# Tuning a minibinder against a thiol:disulfide interchange protein

The target, a thiol:disulfide interchange protein from Betaproteobacteria: MSLRKILAIALGAFAFSAGTAIAQTEYTVLNPSQPTEGGDKVEVTEFFWYGCGHCYKLEPFVEKWAANLPKDVVFKRVPAIPNEGWKQTAVIFYTLEAMGQLDKMHKKVFDAIHQDNVILTNRKVRDEWLAKQGVDVAKFLEVEKSFSVVTKLNRAAQMTAAYKVDGVPMIFVNGKYMTSNSLTKGDNARVFAVVDELVALSRKENAAAAAPASASATKPAGVKK

The starting design, an 88-residue minibinder: MLKELLKELRSIVKELRELEKKPPSKRVNRQKKFVLDDAMFSLSNVRKAMEKENADEESRKEYERANAFAQKVRDEHKKRLKKEEEEQ

Folding the sequences together gives this model.
């Protein structure tokens, strides 16, 4: 084996060791990147579906991660709407949000579907279940048809397409970086370690974009050239 | 409730069958994945409803045919993803 082949093998092995903080395989880059609503903050967006078992299993980790966010980080959830079928549960999310009840109800909706086998896509079953949870169903039905909820549903469908959502859960940082539990090989806690590193990178990129004459942006940890 | 859920299932299965006729592409495969997820969720809801209601034999057979088809599509999708992963 020639010296040149030995050097090529060593470079390949060295490349594997460069993935200490996050690996390039643990995130992707959305192109074109999407504008965010957080201003100078780093925006973290989760796309999910209440019918998704992987989203359900991720939810405790999302709640833990989101419980004490830094002031420069905003977090939002978007129910993905790639088709009309997924809209049925997205309606529940936005209606409860508009009623100011999402924080207490979000986990309960997931639990109803995945633990209690409640068929929340059937309107009669849904409305009876909502009443059992102490939700004002007459108000829910009114808010469900509101311009605010309809507009948010249309926005979620537009975002699903624009973010090129091809599965759930998917978590975006600054409308640019994407990670998911599939990219961390099913390790839900690792997803949020990856998110934290992408947030740190996005802070540096935000700072560099605000600086005069600065052309360089800090690259993500673990990025290969 | 069962009749309504079966109507929804038929619509989803029809869409999945139409996608199965198309040549493979990134767009078609993405669409199939979403429609398959929707089908699997719909099948789960139909099964729950059949456990609560006295489903006639025709409804049970319709469920079984739809479930077998969706499982076949899901297995083919898993094989394709595993093959793509091994090529990386």
């Amino acid at each position: 084996m020639s010296l040149r082949k030995i050097l090529a093998i060593a470079l390949g092995a060295f490349a594997f060791s460069a993935g200490t903080a996050i690996a390039q395989t643990e995130y992707t880059v959305l192109n074109p990147s999407q504008p965010t609503e957080g201003g100078d903050k780093v925006e973290v967006t989760e796309f999910f579906w209440y019918g998704c078992g992987h989203c359900y299993k991720l939810e405790p980790f999302v709640e833990k991660w989101a419980a004490n966010l830094p002031k420069d980080v905003v977090f939002k959830r978007v129910p993905a709407i790639p088709n009309e079928g997924w809209k049925q549960t997205a309606v529940i999310f936005y209606t409860l949000e508009a009623m100011g009840q999402l924080d207490k109800m979000h986990k309960k909706v997931f639990d109803a579907i995945h633990q209690d086998n409640v068929i929340l896509t059937n309107r009669k079953v849904r409305d009876e279940w909502l009443a059992k949870q102490g939700v004002d169903v007459a108000k829910f039905l009114e808010v469900e048809k509101s311009f605010s909820v309809v507009t948010k549903l249309n926005r979620a469908a537009q975002m699903t397409a624009a973010y090129k959502v091809d599965g759930v859960p998917m978590i975006f940082v600054n409308g640019k970086y994407m990670t998911s539990n599939s990219l961390t090989k099913g390790d839900n806690a690792r997803v949020f370690a990856v998110v934290d590193e992408l947030v740190a990178l996005s802070r540096k990129e935000n700072a560099a974009a605000a600086a005069p004459a600065s052309a360089s942006a800090t690259k993500p940890a673990g990025v290969k050239k | 409730m069962l009749k309504e859920l079966l109507k929804e299932l038929r619509s989803i299965v029809k869409e999945l069958r139409e996608l199965e006729k198309k040549p493979p592409s990134k767009r078609v495969n993405r669409q199939k994945k979403f429609v398959l997820d929707d089908a699997m969720f719909s099948l789960s809801n139909v099964r729950k409803a059949m456990e609560k209601e006295n489903a006639d034999e025709e409804s049970r057979k319709e469920y079984e045919r739809a479930n077998a088809f969706a499982q076949k599509v899901r297995d083919e999708h898993k094989k394709r993803l595993k093959k793509e992963e091994e090529e990386q």

The site was made mostly of target loops, with a few helical residues such as W86 and I113. From the binder's second helix, F34 lay against target P82, W86 and V165 to G167, while F41 met target W49, G51, I113 and T121. The binder's N-terminal end reached target I119 and N122.

All structures and outcomes here were computed, and none was tested by experiment. Each mutant was built on the best design so far and compared with it.

## The phenylalanines of the second helix

Making F to I at position 34 and F to L at position 41 sent predicted binding sharply down. The mutant could not be placed reliably on the target, so its contacts were unknown. Both side chains stayed hydrophobic, which suggested that greasiness alone could not replace at least one of the flat rings.

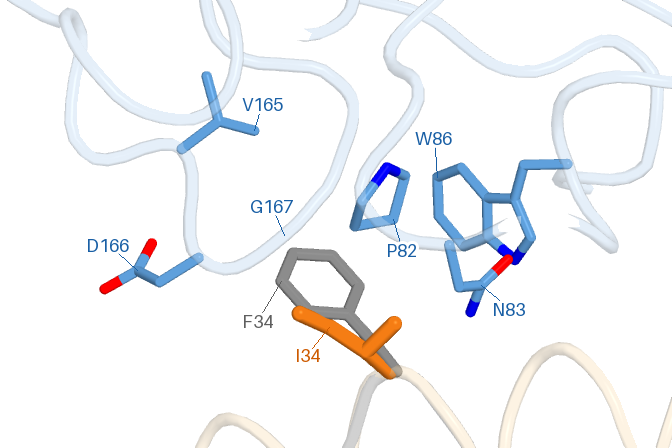
F to I at position 34, overlaid on the earlier pose near target P82, W86 and D166, with the old side chain gray, the new one orange and target residues blue. The close-ups each come from a single predicted structure, whose polar contacts are dashed; only those that persist from model to model count as bonds in the text.

Following F to S at position 34 and F to N at position 41, the modelled complex showed greatly impaired binding. Again no dependable arrangement emerged. These small polar side chains probably could not cover the nonpolar surfaces around target W86 and W49.

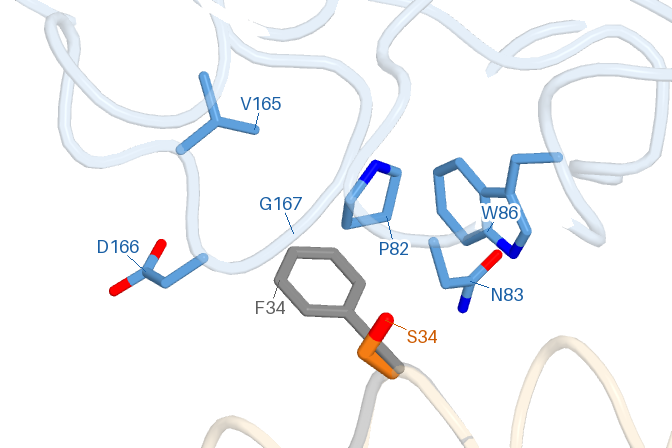
F to S at position 34, overlaid on the earlier pose near target P82, W86 and D166.

## The edge at target N117 and I119

With E to H at position 15 and K to L at position 48, predicted binding appeared enhanced. Binder position 15 made no consistent contact before or after, and L48 lay against target N117 and I119 as the lysine had. An uncharged, hydrophobic neighbor may have suited I119 better, though the mutations were not tested apart. Both were carried forward.

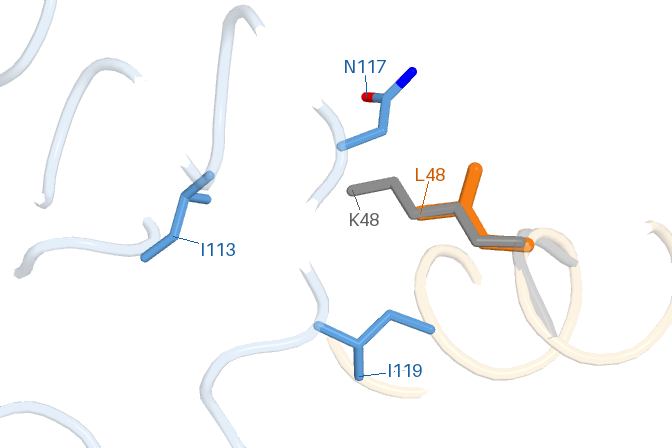
K to L at position 48, with target I113, N117 and I119.

## The patch around target W49 and its surroundings

The mutant with E to N at position 4 and F to P at position 41 was a large predicted regression. Binder E4 had hydrogen-bonded to target N122, but the mutant's position was too uncertain to read. Proline removed the ring beside target W49 and, lacking a backbone amide hydrogen, may also have distorted the helix.

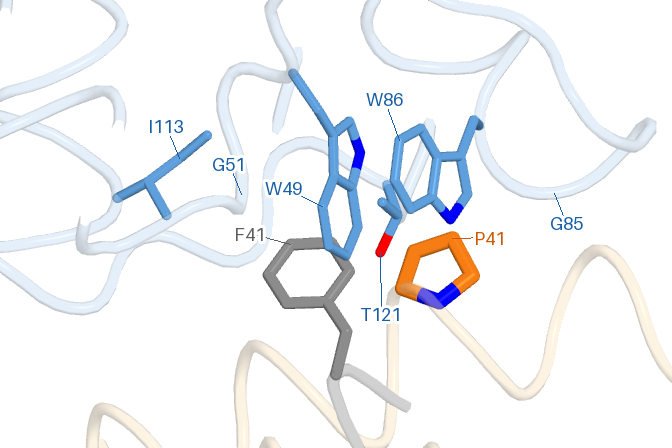
F to P at position 41, with target W49, G51, I113 and T121.

For D to E at position 38 with F to R at position 41, the computed call was worse. Binder D38 had hydrogen-bonded to target N83 and W86, whereas the longer E38 simply rested against G85 and W86. R41 traded the ring's packing for hydrogen bonds to target H114 and the G51 backbone, and binder N45 lost its bond to target T121. The new polar contacts apparently did not repay these losses.

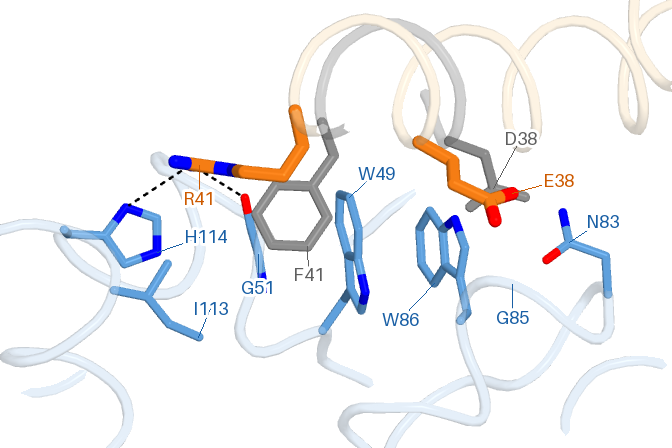
D to E at position 38 and F to R at position 41, with target W49, G51, N83, W86 and H114.

## The first helix and the target loops

When the binder took on E to Q at position 8, Q to L at position 31 and N to P at position 54, the result was a predicted improvement. Binder E8 had only grazed target Q88 and T121, but Q8 hydrogen-bonded to Q88 and the T121 backbone. Unlike a carboxylate, an amide can donate hydrogen bonds, which offered a plausible explanation without proving Q8 responsible. L31 just reached target P82, and P54 had no lasting contact. All three were kept.

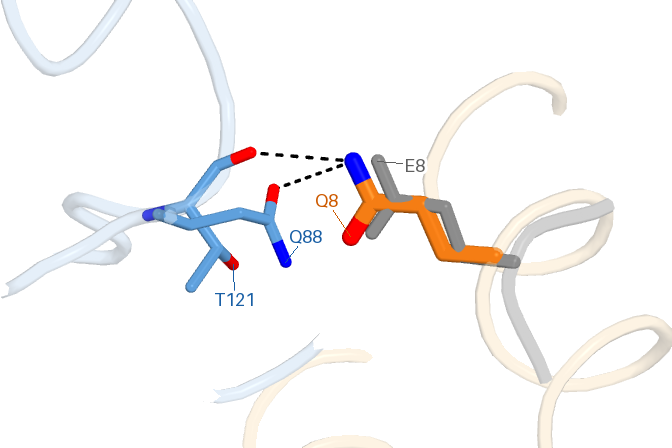
E to Q at position 8, with target Q88 and T121.

Making Q to W at position 8 and F to Q at position 34 drove predicted binding far down. The binder settled in a different pose. W8, without the glutamine's hydrogen bonds, occupied the target W49 and I113 patch formerly held by F41. Q34 lay against target H54 and hydrogen-bonded to N181, away from the phenylalanine's old partners. Moving an aromatic ring between helices may have favored this rearrangement.

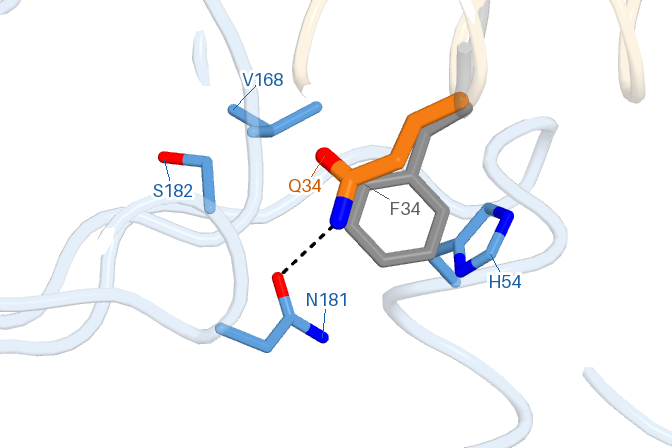
F to Q at position 34, with the old binder overlaid on the new pose near target H54, V168 and N181.

## Along the second helix

Following D to G at position 37 and L to Q at position 48, the modelled complex showed much weaker binding. Binder D37 had rested on target W49, which G37 hardly reached. Q48 hydrogen-bonded to target N117 but gave up the leucine's contact with I119. Lost packing at either position may have outweighed that bond and a new one from binder K33 to the target D166 backbone.

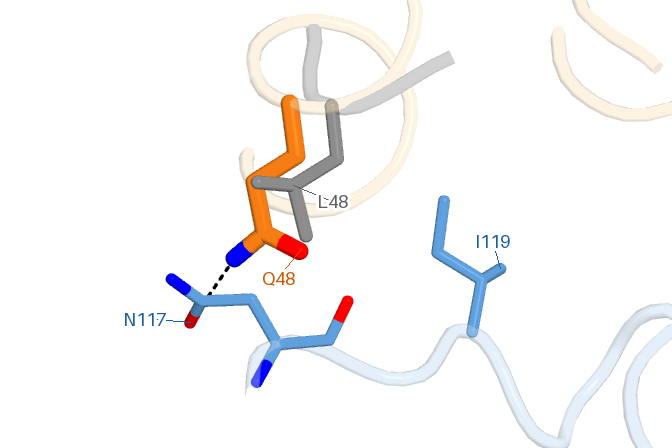
L to Q at position 48, with target N117 and I119.

With R to D at position 30 and F to W at position 41, predicted binding appeared greatly diminished. Binder R30 had lain against target D166, and D30 put a negative charge beside that negative residue. W41 kept the phenylalanine's partners and added target T89. Repulsion was the more visible problem, although the larger ring could also have fitted poorly.

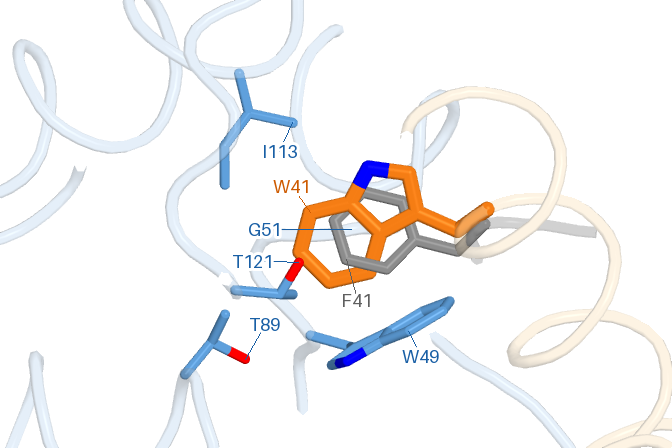
F to W at position 41, with target W49, G51, T89, I113 and T121.

The mutant with F to K at position 34 and V to T at position 35 was a steep predicted regression. It had no trustworthy placement on the target. Binder V35 had merely brushed target N83, so the likelier cause was a flexible, charged lysine replacing the ring between target P82 and W86.

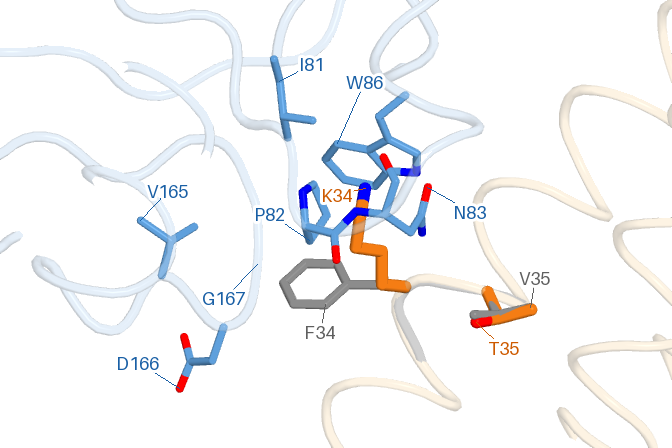
F to K at position 34 and V to T at position 35, overlaid on the earlier pose near target P82, N83 and W86.

For E to I at position 4, L to R at position 5 and F to L at position 41, the computed call was far worse. No reliable complex emerged. The mutations removed the binder's hydrogen-bonding partner for target N122, put a charge where L5 had met target I119, and took the ring from beside target W49. Any of these could have contributed.

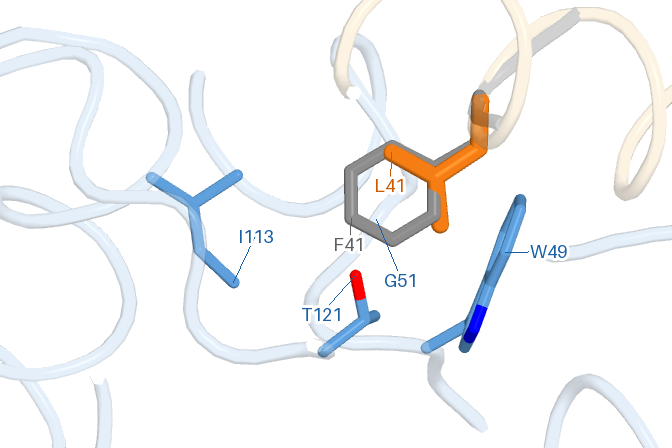
F to L at position 41, overlaid on the earlier pose near target W49, G51, I113 and T121.

When the binder took on F to L at position 34 and F to M at position 41, the result was a large predicted loss of binding. Both side chains stayed on their patches, but L34 no longer reached target V165 and M41 no longer reached target T121. These smaller, more flexible groups probably covered the surface less completely than the rings had.

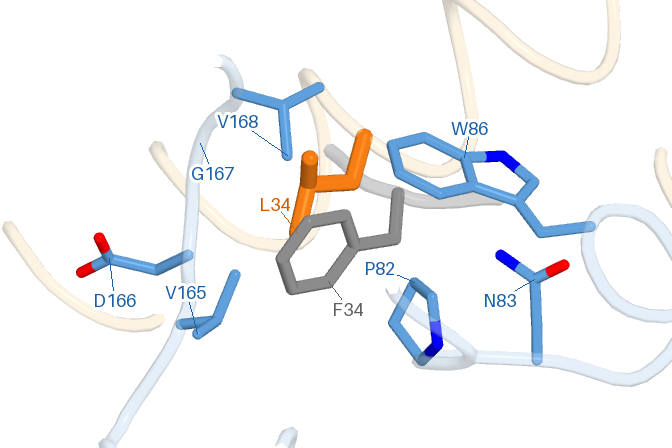
F to L at position 34, with target P82, W86, V165 and D166.

## The rim at target N83, N122 and D166

Making E to D at position 4 and D to G at position 38 sent predicted binding up. Locally, contact decreased: D4 lost the hydrogen bond to target N122, and G38 only skimmed target W49 and W86, where D38 had by then rested against G85 and W86. Elsewhere, binder H15 now lay against target N83 and hydrogen-bonded to it, and binder Q8 gained a further bond to target T121. Trimming side chains may have let the first helix settle more favorably. Both mutations were carried forward.

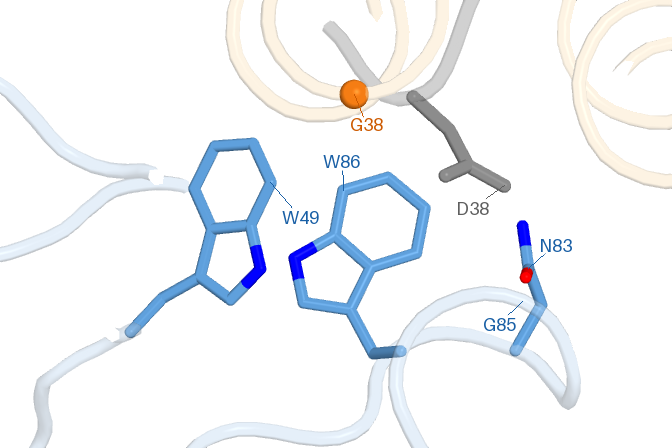
D to G at position 38, with target W49, N83, G85 and W86.

Following M to Q at position 1, R to K at position 27 and R to K at position 30, the modelled complex showed impaired binding. Binder M1 had rested on target I119 and N122, while Q1 only grazed N122. K27 lost the arginine's hydrogen bond to the target K164 backbone, and K30 stayed against target D166 without the salt bridge. Charge was conserved, so arginine's reach and broad hydrogen-bonding tip may have mattered, as may methionine's nonpolar surface.

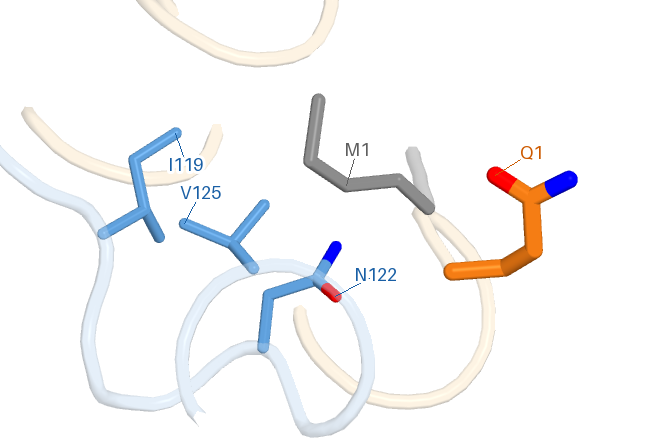
M to Q at position 1, with target I119, N122 and V125.

With R to N at position 30, F to R at position 34 and A to M at position 49, predicted binding appeared severely diminished. Binder N30 lost hold of target D166. R34 made hydrogen bonds to target N83 and V165, each involving backbone, but left A80, W86, G167 and V168, which the ring had by then covered. M49 met target I119 more fully than alanine had, apparently too little to compensate.

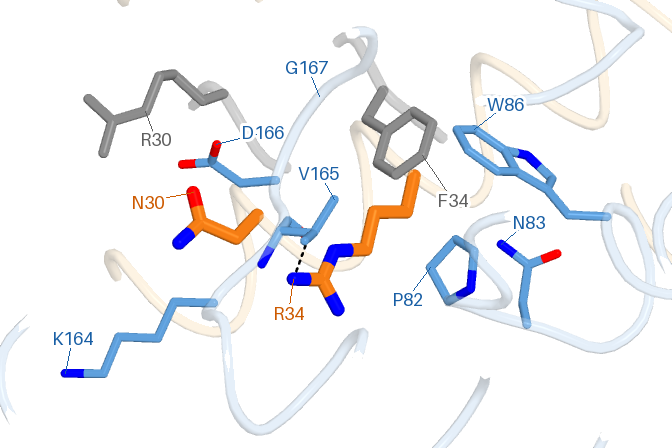
F to R at position 34 and R to N at position 30, with target P82, N83, W86, V165 and D166.

## The whole interface

The best design overall carried D4, Q8, H15, L31, G38, L48 and P54. It had a confidently modelled interface and was predicted to bind far better than the start.

Its sequence: MLKDLLKQLRSIVKHLRELEKKPPSKRVNRLKKFVLDGAMFSLSNVRLAMEKEPADEESRKEYERANAFAQKVRDEHKKRLKKEEEEQ

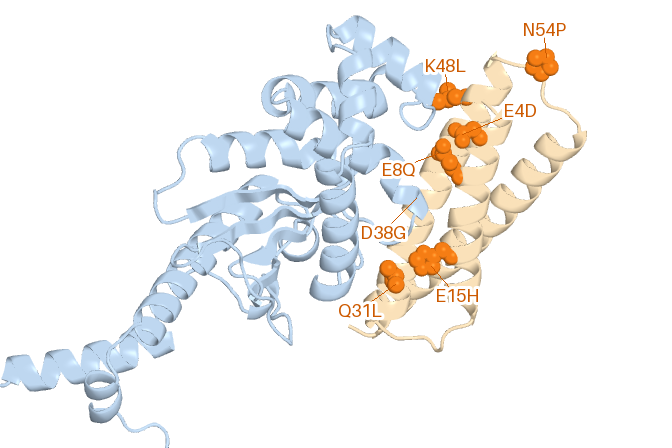
The final complex, with the target pale blue, the binder pale orange and side chains that differed from the start as orange spheres.

The predictions favored phenylalanine at binder position 34, against target P82, W86 and the D166 loop, and at position 41, against target W49, G51, I113 and T121. Every mutant that replaced either fared worse, though each carried another mutation too.

Around these rings, the predictions favored hydrophobic binder side chains at positions 1, 5 and 48 to cover target I119, and arginines at 27 and 30 for the target K164 backbone and D166. Binder Q8, H15 and N45 supplied hydrogen bonds to target Q88, N83 and T121, and position 38 tolerated glycine. They argued against placing a negative charge beside target D166, shrinking either ring, or trading nonpolar packing for an extra hydrogen bond.